# Designing a minibinder against a bacterial methylated-DNA--protein-cysteine methyltransferase

Target sequence: MYYMTKNTPAGELLLTSDGKNVTGIHWQSFKRCPVVSPDWIEDETVFQEPLKQLDEYFQGKRRTFTFPYTFHGTDFQKRVWHALEHIPYGETSSYQKIASSIGKPHAVRAVGTAIGSNPISIAVPCHRVLRTDGGLGGYAGGLASKRLLLRTEEV

Starting binder: QENELDEEHYIVLAEIMAKLLKSLGIKDEKKQYKYIDEFFDAVDDDKELRKFMLEFLKEYKKSQ

Backbone model:
């Protein structure tokens, strides 16, 4: 496992990779952020493209991410995370819309839990999901980070 | 430790609750969503109820 840390305007991130794909972009403030193992290798060169794209995003120059990443999780989690990928930059969705889109309209609580476990922050846009009444709901990096990401996207 | 419900627990319980509500004549989907959400608020706020629901799901799975 390769890793690095990165400071952003929205908080400090832990990036992880298997050498081919980004496997994680985690807010270090999140209680479930992975703990770096002694077996992991700190290597910024593995993350050259993700770092460039994250910088461009925070500069307002990038709307979509194209670096290779992969999901590890349950089939249900992956269905939710793939639904998040379809929310366009500068737009929002709701927890109910995500639940309906995966064919489980009664499973809003389960969807919320899966969204909170999103392994690839920012690039997989869980920050674009709001409550139906427009409230922020939750966010792994905290609501201040969620607001900053939404403002970056002019939402 | 923490006996928290995971996504699979919420999915199964939500489907059971939806079937129950329909059998009671509650066919309005907005009402179903509201009642299921209120049920999960109660489960999330009550450690003993969470423990009971986890045991219930173990027995329910055996009956499938």
């Amino acid at each position: 496992m390769y890793y690095m840390t990165k400071n952003t305007p929205a908080g400090e991130l832990l990036l992880t990779s298997d050498g081919k794909n980004v496997t994680g972009i985690h807010w270090q403030s999140f209680k479930r952020c992975p703990v770096v193992s002694p077996d992991w290798i700190e290597d910024e060169t593995v993350f050259q493209e993700p770092l460039k794209q994250l910088d461009e995003y925070f500069q307002g120059k990038r709307r979509t991410f194209t670096f290779p990443y992969t999901f590890h999780g349950t089939d249900f989690q992956k269905r939710v995370w793939h639904a998040l990928e379809h929310i366009p930059y500068g737009e929002t969705s709701s927890y109910q819309k995500i639940a309906s889109s995966i064919g489980k309209p009664h499973a809003v609580r389960a969807v919320g839990t899966a969204i909170g476990s999103n392994p690839i922050s920012i690039a997989v846009p869980c920050h674009r999901v709001l409550r139906t009444d427009g409230g922020l709901g939750g966010y792994a990096g905290g609501l201040a980070s969620k607001r900053l990401l939404l403002r970056t996207e002019e939402v | 430790q923490e006996n928290e419900l995971d996504e699979e627990h919420y999915i199964v319980l939500a489907e059971i609750m939806a079937k129950l509500l329909k059998s009671l004549g509650i066919k309005d989907e907005k009402k179903q969503y509201k009642y299921i959400d209120e049920f999960f608020d109660a489960v999330d706020d009550d450690k003993e109820l969470r423990k009971f629901m986890l045991e219930f799901l173990k027995e329910y799975k055996k009956s499938q």

Every structure and binding outcome here comes from prediction, and nothing has been measured.

## Helix 1 and the target's Phe76

The first step is Ile11→Phe, replacing a binder side chain that rests on the target's Phe76 and Ala110. Computed against the baseline, for now the starting design, the change is negative for binding. The model cannot place this binder with confidence, so the cause is unclear.

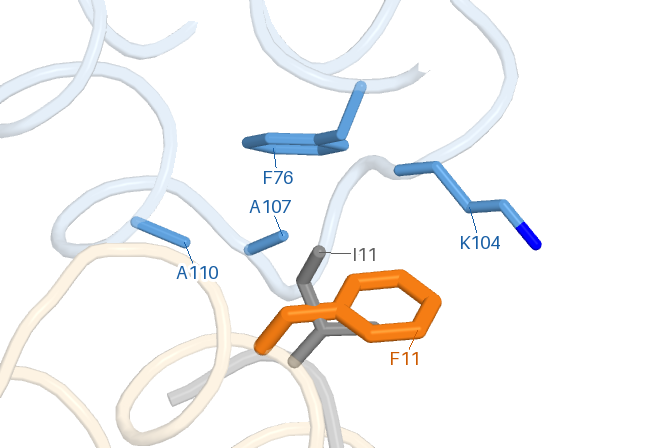
Ile11→Phe near Phe76 and Ala110, with the old side chain gray, the new one orange and target residues blue. Each close-up shows one of several predicted models, with close polar atoms joined by dashes; the text follows the consensus of the predictions, so the two can differ.

Ile11→Ala shrinks the same side chain to a methyl group. Here's what that does in the model: it lowers affinity. No reliable pose emerges, but alanine may be too small to cover target Phe76.

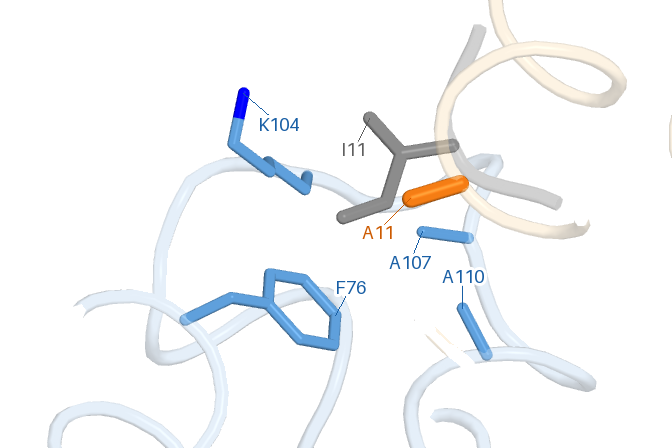
Ile11→Ala beside the target's Phe76 and Ala110.

Glu7→Ala removes a glutamate that lies against target Phe76, Gln77, Thr113 and Ala114 and hydrogen-bonds to Gln77. Within this binder, the change decreases predicted affinity. Alanine cannot make that bond, though an uncertain pose leaves open whether this is why.

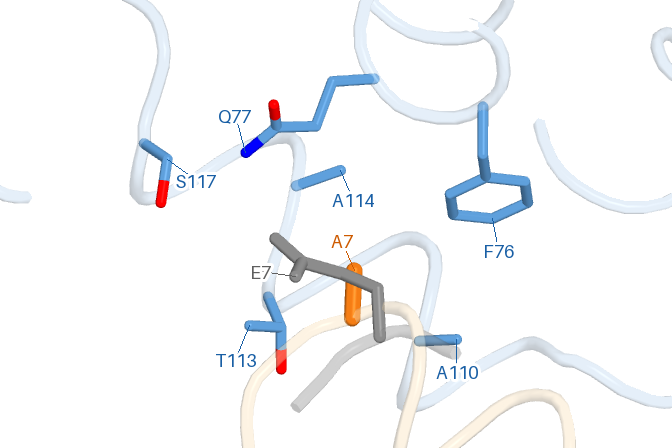
Glu7→Ala near the target's Phe76, Gln77 and Thr113.

Glu7→Leu offers the same patch a larger hydrocarbon. With it, predicted binding weakens sharply. There is again no trustworthy pose to explain the result, and the starting design remains the baseline.

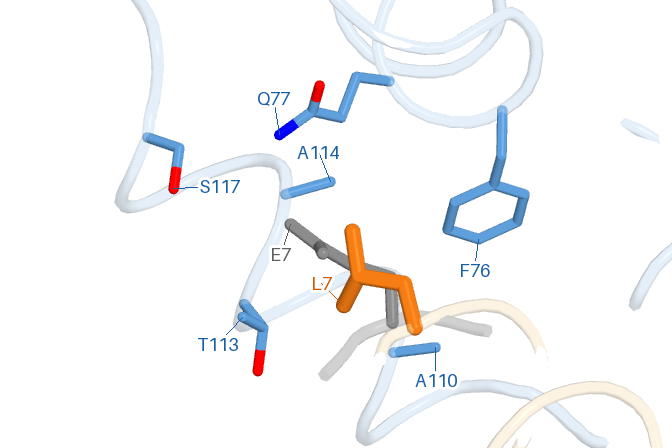
Glu7→Leu near the target's Phe76, Gln77 and Ala114.

## Around the target's Pro105 and His106

Tyr33→Trp + Phe40→Tyr alters two rings on binder helix 2. Tyr33 touches target Gln96, Pro105 and His106, while Phe40 touches target Arg109. The binder with both changes is predicted to underperform the baseline. Its placement is uncertain, and neither change can be blamed alone.

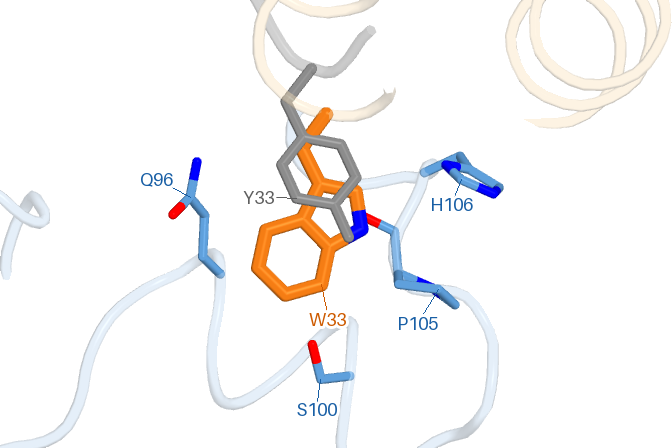
Tyr33→Trp beside the target's Gln96, Pro105 and His106.

Tyr33→Ile puts a branched side chain where the ring meets those same residues. Edited this way, the binder is expected to bind more strongly, and it becomes the baseline. Ile33 keeps the tyrosine's partners, and binder Glu29 now reaches target Pro105. A more compact side chain may let helix 2 settle against this loop.

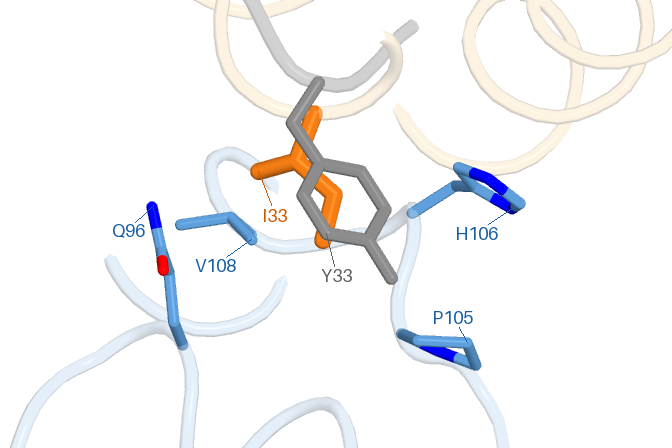
Tyr33→Ile with the target's Gln96, Pro105 and His106.

Next comes Ile11→Arg + Lys22→Leu. Ile11 sits on target Phe76 and Ala110, and Lys22 only grazes target His106. The pair computes as strongly negative for binding and yields no dependable pose. A positive charge on a greasy patch near target Lys104 is a plausible problem, but the leucine could contribute too.

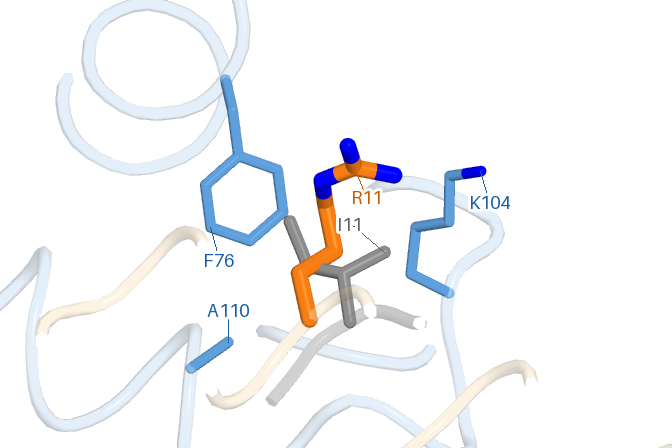
Ile11→Arg near the target's Phe76, Lys104 and Ala110.

Ile36→Val takes one carbon from a side chain pressed against target His106. The modelled effect is lower affinity. Valine hardly reaches the histidine, and binder Glu7 loses its hydrogen bond to target Gln77. Isoleucine's extra length probably helps seat the binder.

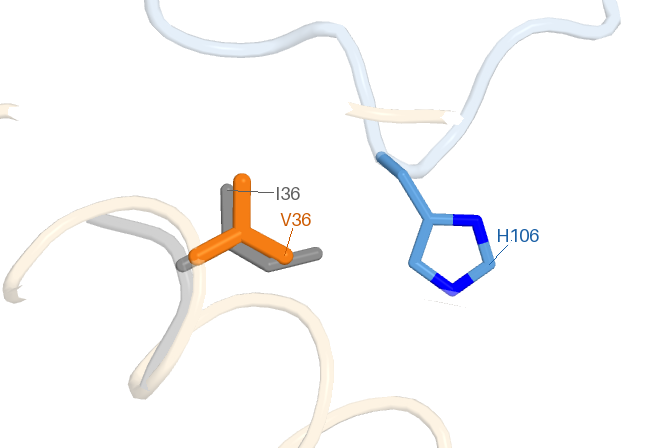
Ile36→Val next to the target's His106.

## The target's Arg109 and Phe76

Asp44→Leu removes a salt bridge to target Arg109. The change leaves the binder's predicted affinity about the same and is not kept. Leucine just brushes the arginine, while the binder's Glu7 loses its bond to target Gln77 and its Ile11 leaves target Ala110. The bridge may be dispensable because binder Asp37 and Asp41 also pair with Arg109.

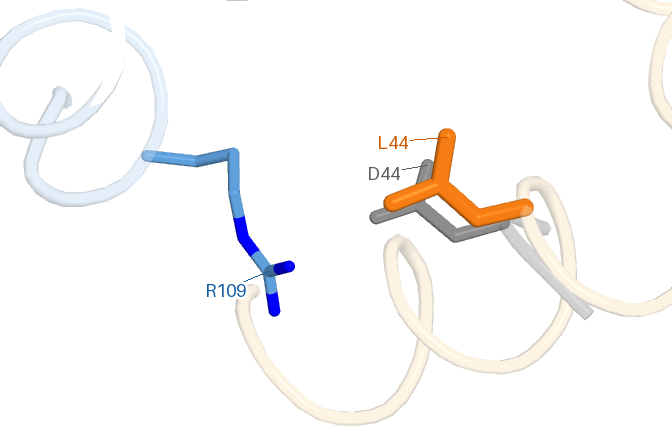
Asp44→Leu next to the target's Arg109.

Ile11→Phe + Glu29→Gln changes the residue on target Phe76 and Ala110 together with the one on target Pro105. With this pair, predicted binding improves, and both are carried forward. Phe11 contacts target Phe76, Lys104 and Ala107, Gln29 stays on Pro105, and binder Glu7 picks up target Ala110.

The ring plausibly fills a broad nonpolar patch. Yet Ile11→Phe alone hurt the starting design, so the gain may depend on Ile33 or Gln29, and the credit cannot be divided.

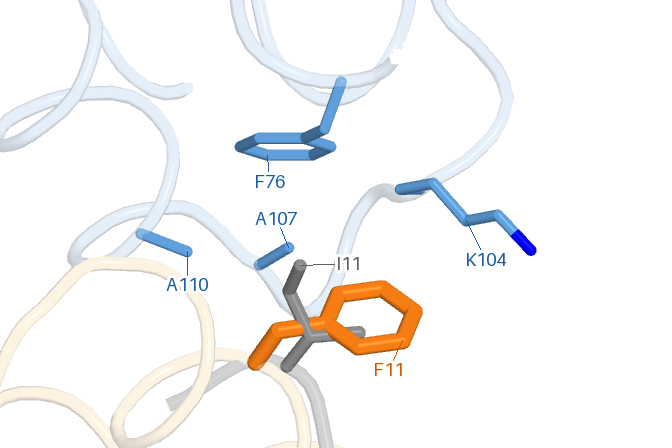
Ile11→Phe among the target's Phe76, Lys104, Ala107 and Ala110.

## Helix 1 along the target's Lys104 to Ala107

Ala18→Tyr puts a large ring where a methyl group meets target His106. This binder falls far short of the baseline in the prediction. Tyrosine still touches the histidine but finds no new partner, so it may simply crowd a tight spot.

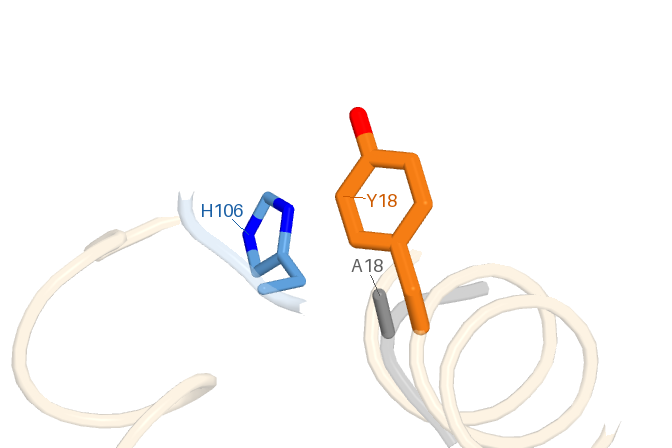
Ala18→Tyr against the target's His106.

Ala14→Ser adds a hydroxyl to a residue that by now scarcely touches target His106 and Ala107. The edited binder is expected to bind more strongly and takes over as the baseline. Serine lies against His106 and hydrogen-bonds to its backbone, probably gaining a polar contact at little cost in space.

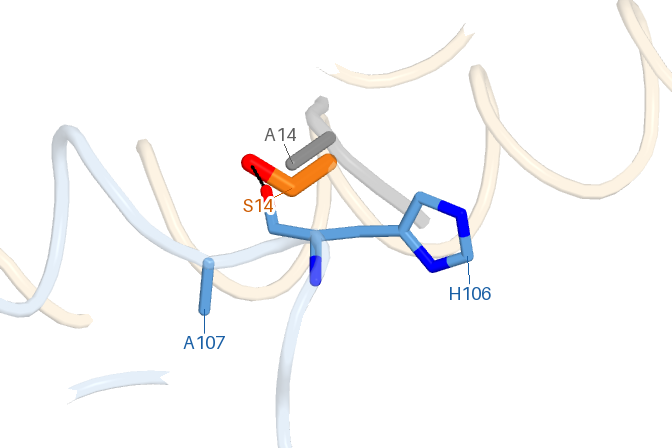
Ala14→Ser beside the target's His106 and Ala107.

Phe11→Leu replaces the ring lying on target Phe76, Lys104 and Ala107. Computed against the baseline, it is flat for binding, so Phe11 stays. Leucine gives up Ala107 but holds Phe76 and Lys104, suggesting that hydrophobic bulk matters here more than aromaticity.

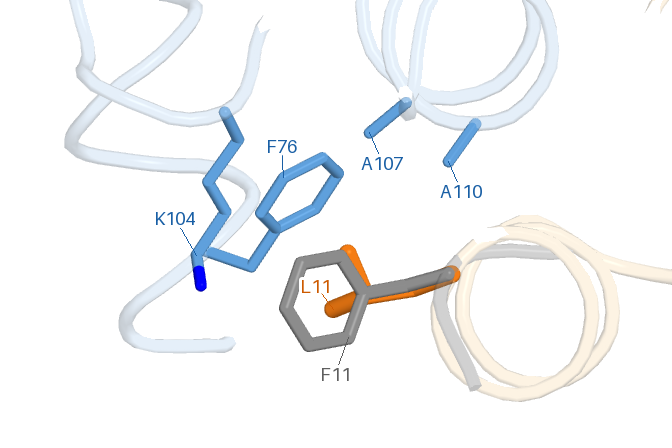
Phe11→Leu with the target's Phe76, Lys104 and Ala107.

## Both helices across the target's Pro105 to Ala114

Phe40→Met swaps the ring on target Arg109 for a flexible chain. In the model, this lowers affinity. Methionine still touches the arginine, but binder Ser14 loses its bond to the target backbone. A flat ring may support the arginine better, perhaps through cation–π attraction.

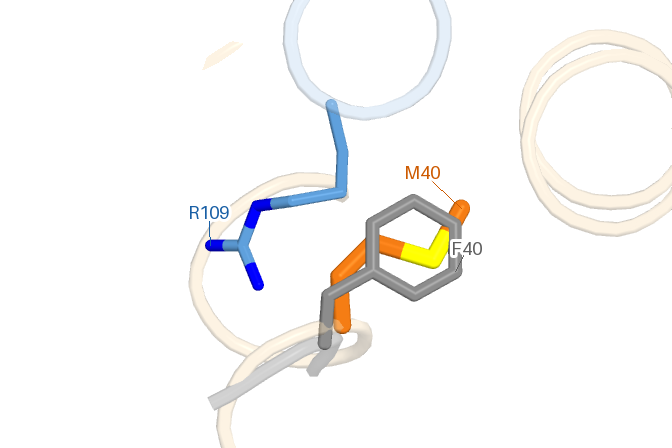
Phe40→Met against the target's Arg109.

Gln29→Trp + Ile33→Val changes Gln29, on target Pro105, and Ile33, now on Pro105 and His106. Together they greatly decrease the binder's predicted affinity. Tryptophan spans target Gln96 and Pro105, while valine keeps only His106. Either the added bulk or the lost proline contact could be responsible.

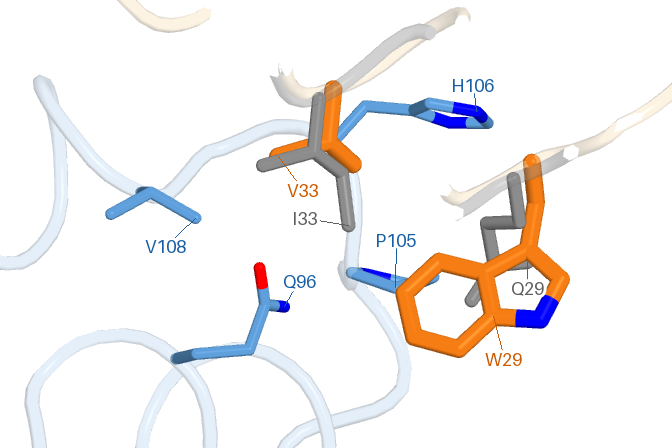
Gln29→Trp + Ile33→Val near the target's Gln96, Pro105 and His106.

Tyr10→Phe strips the hydroxyl from a ring lying on target Arg109 and Ala110. With this change, modelled binding weakens. Phenylalanine has the same partners, so the contacts do not reveal what the hydroxyl contributes.

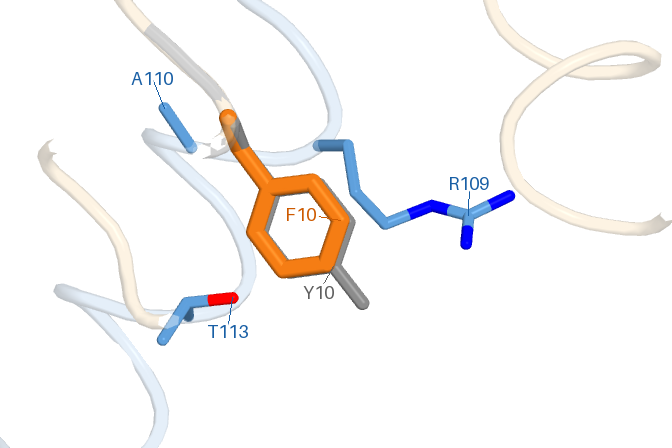
Tyr10→Phe beside the target's Arg109, Ala110 and Thr113.

Glu7→Ala returns on the current baseline, where the glutamate touches target Phe76, Gln77, Ala110 and Thr113 and hydrogen-bonds to Gln77. The alanine version is predicted to outbind the baseline and replaces it. Ala7 nestles against target Phe76, Thr113 and Ala114, although the Gln77 bond and binder Ser14's bond to the target backbone both disappear.

A methyl group may let helix 1 sit closer. Since the same change hurt the starting design, the benefit probably relies on the changes accumulated since.

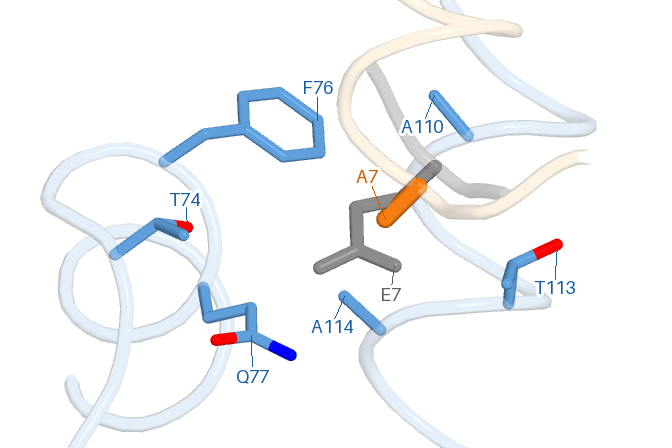
Glu7→Ala among the target's Phe76, Gln77, Thr113 and Ala114.

Asp44→Glu lengthens an acid that forms a salt bridge with target Arg109. So edited, the binder is expected to bind about as strongly, and Asp44 is retained. The bridge survives, and given the earlier leucine result, this position seems tolerant.

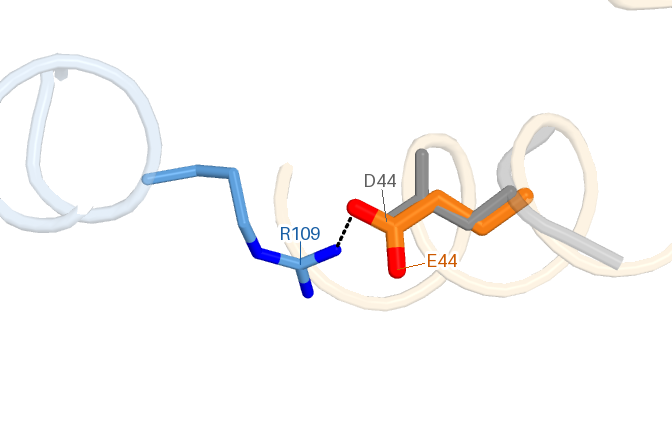
Asp44→Glu next to the target's Arg109.

Ile33→Met + Phe40→His replaces the isoleucine on target Pro105 and His106 and the ring on target Arg109. The computed result is strongly negative for binding. All those contacts persist, and methionine adds target Gln96, so contacts alone do not explain the drop. Methionine's flexibility or histidine's polarity might, but this pair cannot separate them.

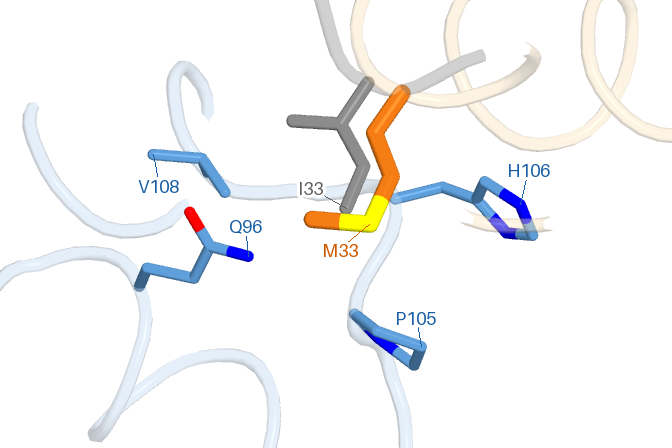
Ile33→Met near the target's Gln96, Pro105 and His106.

## The whole interface

The best design carries Glu7→Ala + Ile11→Phe + Ala14→Ser + Glu29→Gln + Tyr33→Ile. It is predicted to bind far better than the start, with a confidently modelled interface that includes a salt bridge from binder Glu4 to target Arg32.

Final binder: QENELDAEHYFVLSEIMAKLLKSLGIKDQKKQIKYIDEFFDAVDDDKELRKFMLEFLKEYKKSQ

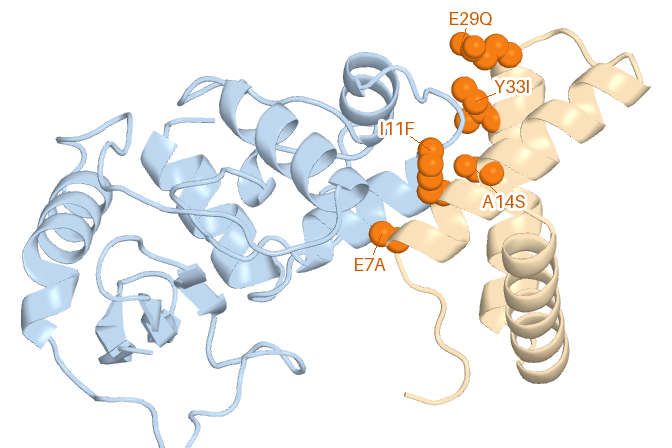
The final complex, with the target pale blue, the binder pale orange and side chains that differ from the start as orange spheres.

Over the target's Phe76, the predictions favor a sizeable hydrophobic side chain at binder position 11, either phenylalanine or leucine, and alanine at 7. Phe11 and Ala7 each hurt the starting design and appear in improved designs only alongside other changes, so context matters.

At the target's Pro105 and His106, they favor compact packing: isoleucines at binder positions 33 and 36, glutamine at 29, and small residues at 14 and 18. Serine helps at 14, although its hydrogen bond is absent from the final model.

Around the target's Arg109, they favor the binder's Tyr10 and Phe40 rings. Binder Asp37 and Asp41 supply salt bridges but were never varied, while position 44 accepts either acid or leucine.

The predictions argue against tyrosine at binder position 18, valine at 36, methionine at 40 and phenylalanine at 10, and against alanine at 11 or leucine at 7 in the starting design. Arginine at 11, tryptophan at 29, the other replacements at 33, and tyrosine or histidine at 40 fare poorly only as members of pairs, so those warnings are less certain.